Engineer: The target is an S1 motif domain-containing protein from Bacteroidales: MITTMNQQQIYEPKWCYDYWADIERVYPIGSTITCKVTSIKPNYAFFKTKEGLTCFLGKDKISSPWRITNLTQVLSSDIEYECSVSGYNFEKRGLVIALNLNH

The starting binder is an antibody Fv, numbered sequentially along each chain: VH: EVQLVESGGGLVQPGGSLRLSCATSGYTDDNYETHWVRQAPGKGLEWVASIDSKDGKINYNQRFKGRFTISLDKSKRTAYLQMNSLRAEDTAVYYCASIDYTGVEYWGQGTLVTVSS VL: DIQMTQSPSSLSASVGDRVTITCRASQSVDWFDFKLLHWYQQKPGKAPKVLISYASNLESGVPSRFSGSGSGTDFTLTISSLQPEDFATYYCQHEDESSTTFGQGTKVEIK

Co-folded model of the target and the binder:
Amino acid sequence: MITTMNQQQIYEPKWCYDYWADIERVYPIGSTITCKVTSIKPNYAFFKTKEGLTCFLGKDKISSPWRITNLTQVLSSDIEYECSVSGYNFEKRGLVIALNLNH
Amino acid sequence: EVQLVESGGGLVQPGGSLRLSCATSGYTDDNYETHWVRQAPGKGLEWVASIDSKDGKINYNQRFKGRFTISLDKSKRTAYLQMNSLRAEDTAVYYCASIDYTGVEYWGQGTLVTVSS
Amino acid sequence: DIQMTQSPSSLSASVGDRVTITCRASQSVDWFDFKLLHWYQQKPGKAPKVLISYASNLESGVPSRFSGSGSGTDFTLTISSLQPEDFATYYCQHEDESSTTFGQGTKVEIK
Repeated sequence: MITTMNQQQIYEPKWCYDYWADIERVYPIGSTITCKVTSIKPNYAFFKTKEGLTCFLGKDKISSPWRITNLTQVLSSDIEYECSVSGYNFEKRGLVIALNLNH
Repeated sequence: EVQLVESGGGLVQPGGSLRLSCATSGYTDDNYETHWVRQAPGKGLEWVASIDSKDGKINYNQRFKGRFTISLDKSKRTAYLQMNSLRAEDTAVYYCASIDYTGVEYWGQGTLVTVSS
Repeated sequence: DIQMTQSPSSLSASVGDRVTITCRASQSVDWFDFKLLHWYQQKPGKAPKVLISYASNLESGVPSRFSGSGSGTDFTLTISSLQPEDFATYYCQHEDESSTTFGQGTKVEIK
């Protein structure tokens, strides 16, 4: 049973149990992932991958041809984004991501 | 300037229902979210729920076990908190608050809900 | 869920005193450089207002005698020289992806 697992990590059974032990191999720094916004704030946003992995985007990790003062101006709900892995939060079992909006 | 005004508080018996309103003025777009925060007499702040005005995303404090429902009428710029199966411990001042796209917070004056026989 | 415990629950102080209030989270509230912890002030009969965001960012219009510091699980609000208008209740507050939690509050009273 999975009673010791963080609630945020419970999605697909296969992914809930084991992938976090290999997170750096599965999601190496610089790799591309697809994720959707789950929460947008002016200075940060949360995303989720299809596997249910939490991702965090700080405003400082967005590359854009425009000056971005508020993430609500550039992010939309229900849109899939291609992001890159820039780090890990081992305590919360999530990814830190970066977003490139240049062409 | 943004203003929020709560209404709908009052005296209600245990097991009853009540709907609170948060009338919002001063916003020119939908780039804000609305929160309900309550405070029992002599106690601290307790977050209840939130709704995003642009995409309608809702979050709840699980302590209320689905008894409370937040909603939004975009045309009236009014958020609602439907409270069902009320208990004495739900007696509190209920505040609404909004956070705009620049991160600025606005708070209403609060409305008192008293749950008593 | 993350619980926030403030210390002390109340204190008495005189105008001009340095006041320190702490907030301890049951687990880290940080995402790298982002410290998802904020400080609110509430005066009797009034709605709360945010003083400090992201642990240390002073909100517009807030006097410079207020400051915040800390990381991970331990955070501090400091009032360098208490003024008559600072007698209030102070709350720390944490937000995450889907929820918000307040500490139990610290009441600052006139001595």

What does the site look like?

Analyst: The target's strands present an aromatic patch of Tyr44, Phe46 and Phe56, along with the positively charged Lys41 and Lys48. The light chain covers the patch, while the heavy chain meets target Lys41 and Asn70. Nothing here is measured: the structures are computed, and each effect is judged from the predicted interface.

Engineer: Is the heavy-chain Asp55Asn candidate expected to keep, gain or lose binding?

Analyst: It is likely to keep it. This CDR-H2 residue only grazes target Ser77, whether acid or amide, so its charge seems to matter little. Light-chain Phe32 also loses its packing against target Val96. The starting design remains our reference, the best so far.

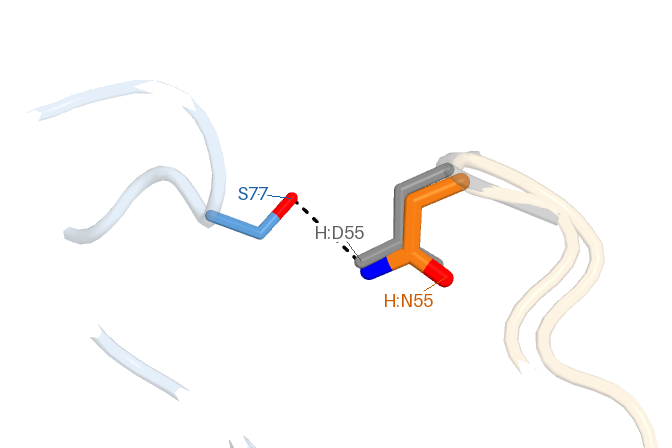
Heavy-chain Asp55Asn beside target Ser77, with the old side chain gray, the new one orange and the target blue. Each close-up shows one of several predicted models, with close polar atoms joined by dashes; the description keeps to bonds found in a majority of the models.

Engineer: Does heavy-chain Lys54Arg strengthen the hold on the target?

Analyst: Yes, predicted binding strengthens. The lysine in CDR-H2 has no stable contact, whereas arginine hydrogen-bonds to the backbone of target Thr72 and Leu75 and rests against Thr72. Both are positive, so the gain probably comes from arginine's longer reach and its several donors for backbone carbonyls. This candidate becomes the reference.

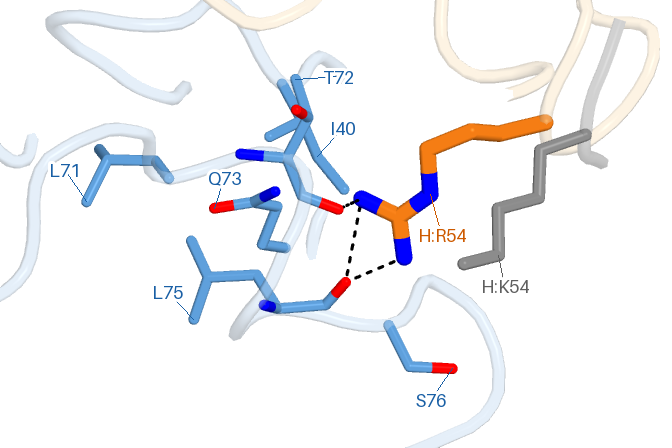
Heavy-chain Lys54Arg among target residues including Ile40, Thr72 and Leu75.

Engineer: What happens when the binder carries heavy-chain Arg54Gly?

Analyst: Binding probably deteriorates. With no side chain, glycine gives up the contacts with target Thr72 and Leu75, which supports the idea that they matter. Arginine stays.

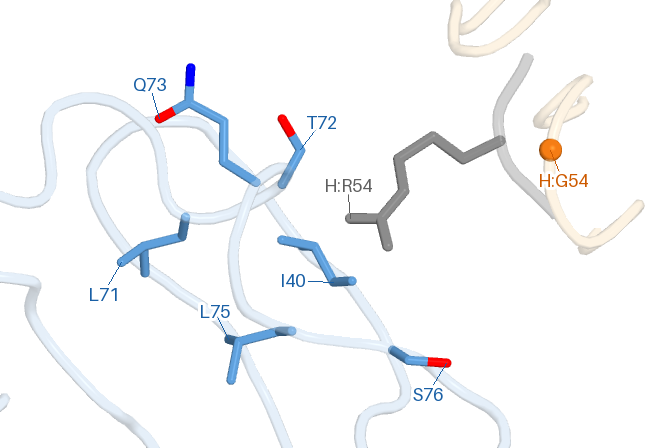
Heavy-chain Arg54Gly near target Ile40, Thr72 and Leu75.

Engineer: If we introduce light-chain Phe34Leu, should we expect an improvement?

Analyst: No, expect a decline. The CDR-L1 phenylalanine lies against target Asn43, Phe56 and Gly58. Leucine keeps Phe56 and picks up Tyr44 but loses the other two, suggesting that a flat ring covers this surface better than a smaller, branched group. The reference keeps phenylalanine.

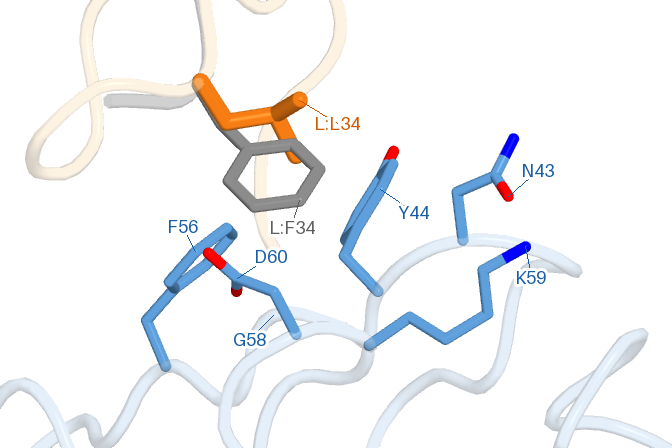
Light-chain Phe34Leu with target Asn43, Tyr44, Phe56 and Gly58.

Engineer: Should light-chain Val29Tyr keep, gain or lose binding?

Analyst: It is likely to lose a great deal. Valine in CDR-L1 only brushes target Lys92. Tyrosine packs against that lysine, but the backbone hydrogen bond from light-chain Ser28 to it disappears. The bulky ring may displace the loop, and added packing of heavy-chain Tyr101 on target Asn70 does not compensate. Valine stays.

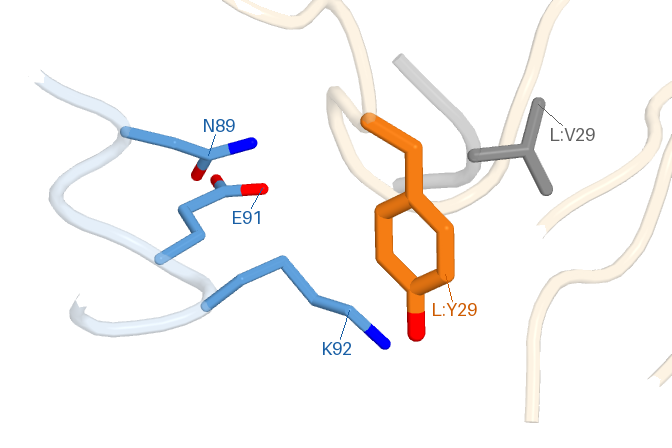
Light-chain Val29Tyr beside target Asn89, Glu91 and Lys92.

Engineer: Does light-chain Phe32Ala tighten the binder's grip?

Analyst: Yes, modelled binding is stronger. In the current reference this CDR-L1 ring hardly reaches target Val96, while alanine settles against it. A methyl group may simply fit where the ring is awkward. The new reference carries this change together with heavy-chain Lys54Arg.

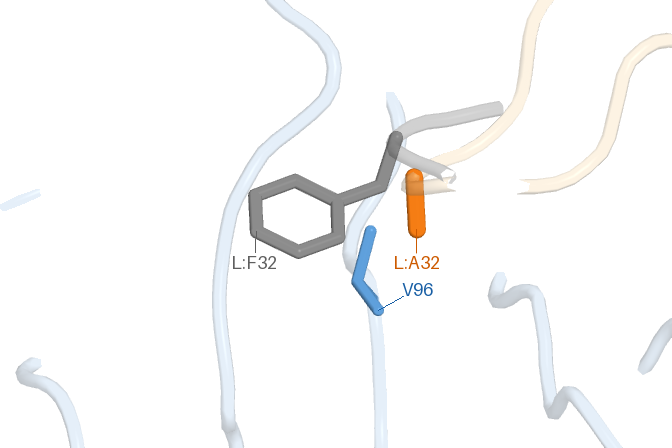
Light-chain Phe32Ala next to target Val96.

Engineer: What happens to binding with heavy-chain Tyr101Ser?

Analyst: It probably stays level. This CDR-H3 position makes backbone hydrogen bonds to target Asn70 and Thr72, and serine preserves both, so the ring appears dispensable. The reference is unchanged.

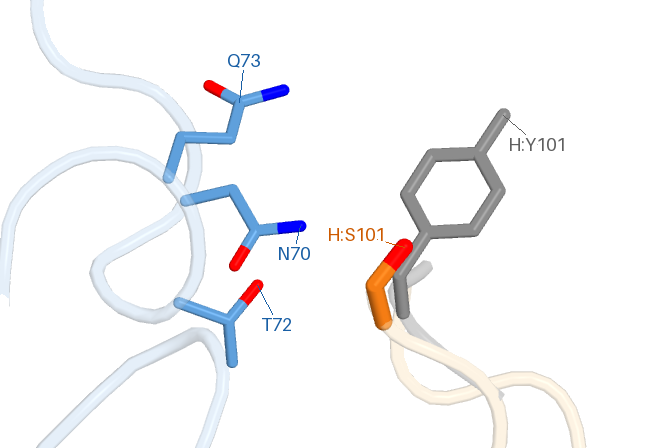
Heavy-chain Tyr101Ser with target Asn70, Thr72 and Gln73.

Engineer: Should we expect light-chain Phe34Tyr to improve the binder?

Analyst: No, expect no meaningful difference. Tyrosine retains the ring's packing on target Asn43, Phe56, Gly58 and Asp60, and adds hydrogen bonds to Asp60 and to the backbone of Lys59 and Asp60. Those bonds may only repay the cost of taking the hydroxyl out of water. Elsewhere, some packing is gained and some lost. Phenylalanine stays.

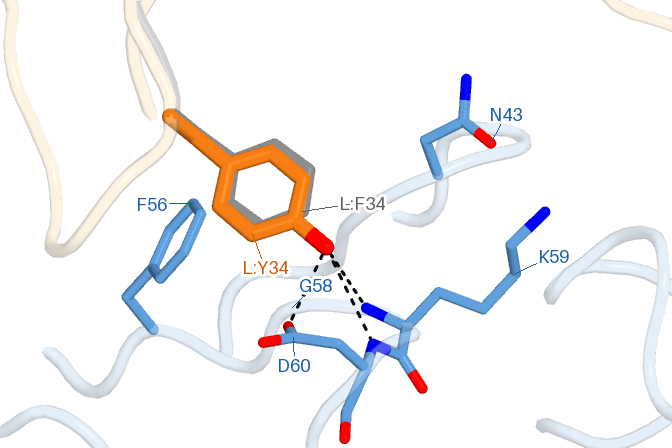
Light-chain Phe34Tyr among target Asn43, Phe56, Gly58, Lys59 and Asp60.

Engineer: Is heavy-chain Tyr101Asn expected to keep, gain or lose binding?

Analyst: It is likely to keep it. As with serine, the backbone bonds to target Asn70 and Thr72 survive. Three quite different side chains fare alike, which points to the main chain as the working part. The reference stands.

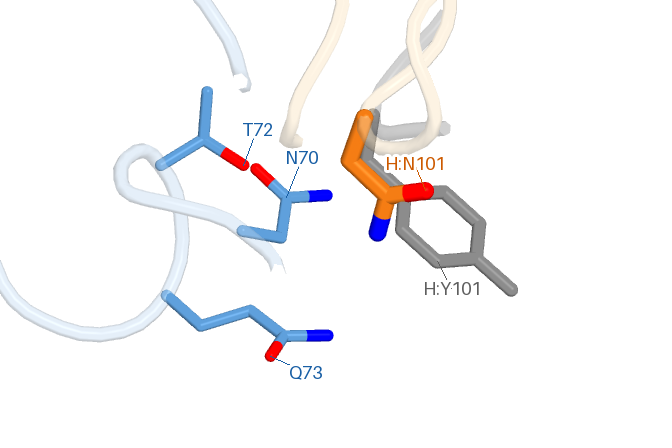
Heavy-chain Tyr101Asn beside target Asn70, Thr72 and Gln73.

Engineer: Does light-chain Glu95Lys strengthen binding?

Analyst: No, it is predicted to weaken. The CDR-L3 glutamate hydrogen-bonds to target Tyr44, whereas lysine, which cannot accept such a bond, scarcely meets it. A positive charge may also be unwelcome near target Lys41. Among other shifts, target Thr72 gains a bond to heavy-chain Asn31 but loses packing from heavy-chain Arg54. Glutamate stays.

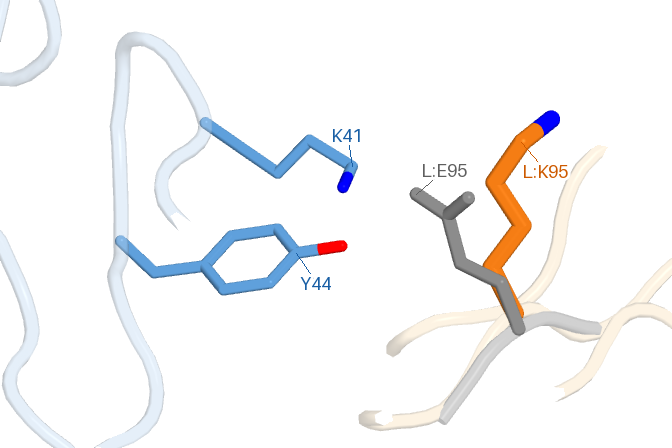
Light-chain Glu95Lys with target Lys41 and Tyr44.

Engineer: What happens when the binder carries light-chain Gln27Lys?

Analyst: Binding probably holds steady. The CDR-L1 glutamine only skims target Glu91 and Lys92, so there seems little to lose. Lysine forms no lasting contact, even with the oppositely charged Glu91. The change is not carried forward.

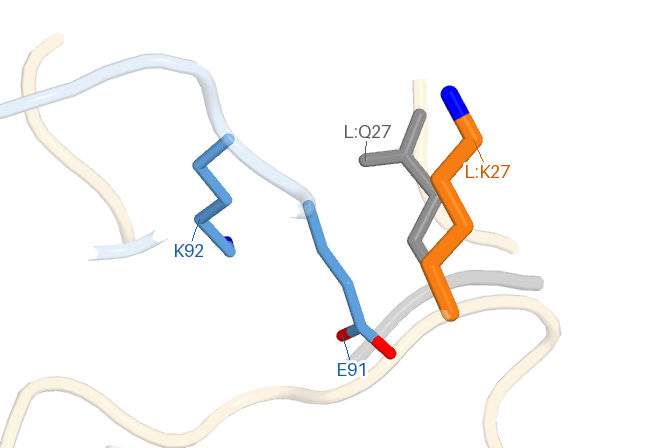
Light-chain Gln27Lys near target Glu91 and Lys92.

Engineer: If we introduce heavy-chain Asp55Asn into the present reference, should it improve?

Analyst: No, expect about the same binding. The aspartate now packs against target Ser77 and hydrogen-bonds to it, but asparagine does both too. A serine can partner either an acid or an amide, which may explain the tie. Aspartate stays.

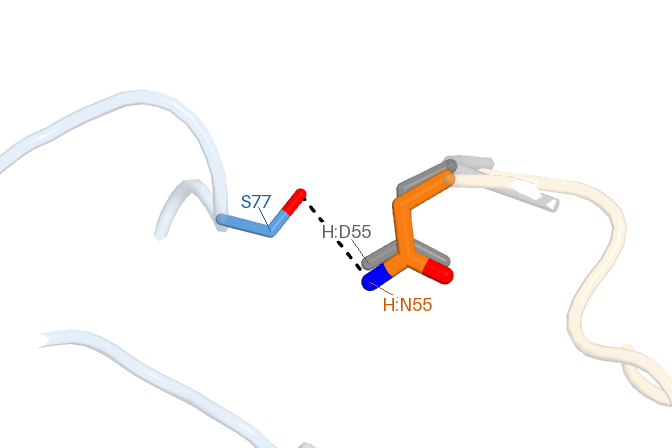
Heavy-chain Asp55Asn next to target Ser77.

Engineer: Would heavy-chain Asn31Leu keep, gain or lose binding?

Analyst: It is likely to keep it. The CDR-H1 asparagine has only a glancing contact with target Thr72, and leucine has none that persists. Neighbouring heavy-chain Tyr32 comes to rest on target Pro42 and Thr72, with no evident net benefit. The reference stands.

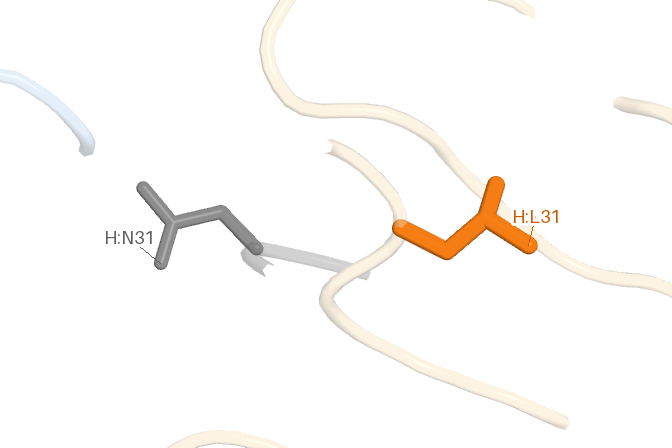
Heavy-chain Asn31Leu, with the old binder laid onto the new pose and no target residue close enough to be drawn.

Engineer: Does light-chain Glu97Val strengthen the hold on the target?

Analyst: No, computed binding gets weaker. This CDR-L3 glutamate forms a salt bridge with target Lys48, hydrogen-bonds to Thr38 and Thr54, and lies against Thr38 and Phe46. Valine retains only the Phe46 contact, so hydrophobic packing alone seems insufficient here. Heavy-chain Asp55 also loses its packing on target Ser77. Glutamate stays.

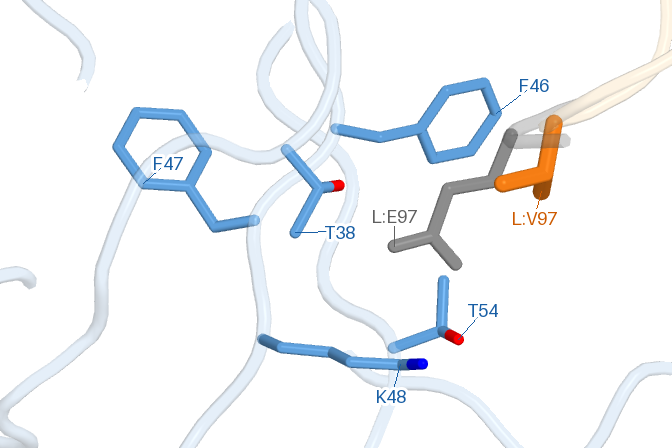
Light-chain Glu97Val among target Thr38, Phe46, Lys48 and Thr54.

Engineer: What happens to binding with light-chain Val29His?

Analyst: It probably deteriorates. Like tyrosine, histidine presses on target Lys92 where valine hardly does, and light-chain Ser28 again loses its backbone bond to that lysine. Light-chain Glu97 also loses its bond to target Thr54, and heavy-chain Asp55 its packing on target Ser77. Both rings seem to disturb how the loop sits, and valine stays.

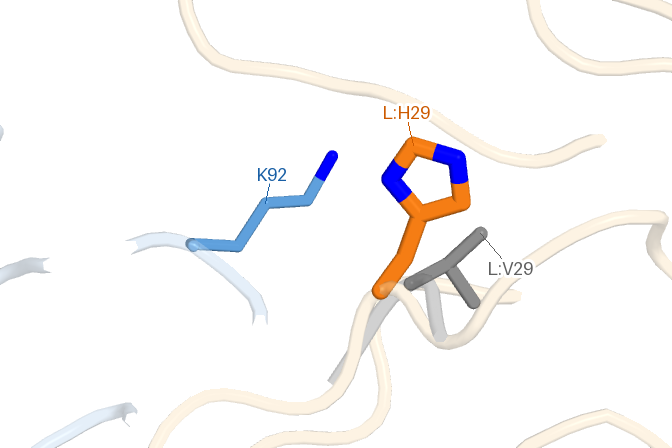
Light-chain Val29His beside target Lys92.

Engineer: Which design is best overall?

Analyst: Heavy-chain Lys54Arg + light-chain Phe32Ala, which is predicted to bind far better than the start: VH: EVQLVESGGGLVQPGGSLRLSCATSGYTDDNYETHWVRQAPGKGLEWVASIDSRDGKINYNQRFKGRFTISLDKSKRTAYLQMNSLRAEDTAVYYCASIDYTGVEYWGQGTLVTVSS VL: DIQMTQSPSSLSASVGDRVTITCRASQSVDWADFKLLHWYQQKPGKAPKVLISYASNLESGVPSRFSGSGSGTDFTLTISSLQPEDFATYYCQHEDESSTTFGQGTKVEIK

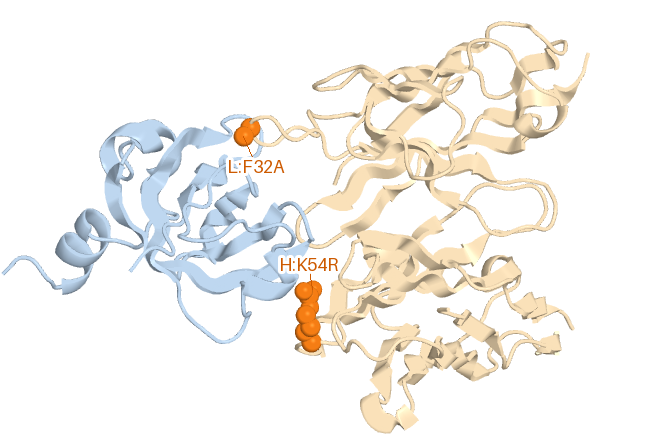
The whole final complex, with the target pale blue, the binder pale orange, and heavy-chain Arg54 and light-chain Ala32 as orange spheres.

Engineer: What does this target want from a binder?

Analyst: The predictions favor aromatic and hydrophobic cover for its strands. In the confidently modelled final interface, light-chain Trp31, Phe34, Leu36 and Tyr54 together cover target Tyr44, Phe46 and Phe56. Of those binder positions only 34 is varied, and it prefers phenylalanine or tyrosine to leucine. Light-chain 32 does better with a small alanine against target Val96.

Around that patch, they favor glutamates at light-chain 95, for target Tyr44, and at light-chain 97, for target Lys48, Thr38 and Thr54. Heavy-chain Glu33 pairs with target Lys41, though no candidate tests it. Heavy-chain 54 does best with arginine reaching the target backbone, but its exact partner is uncertain: in the final model it bonds to Ile40 while resting on Thr72.

Heavy-chain 31, 55 and 101 and light-chain 27 tolerate the changes tried. The predictions argue against tyrosine or histidine at light-chain 29, against stripping the side chain from heavy-chain 54, and against giving up the polar contacts of either CDR-L3 glutamate.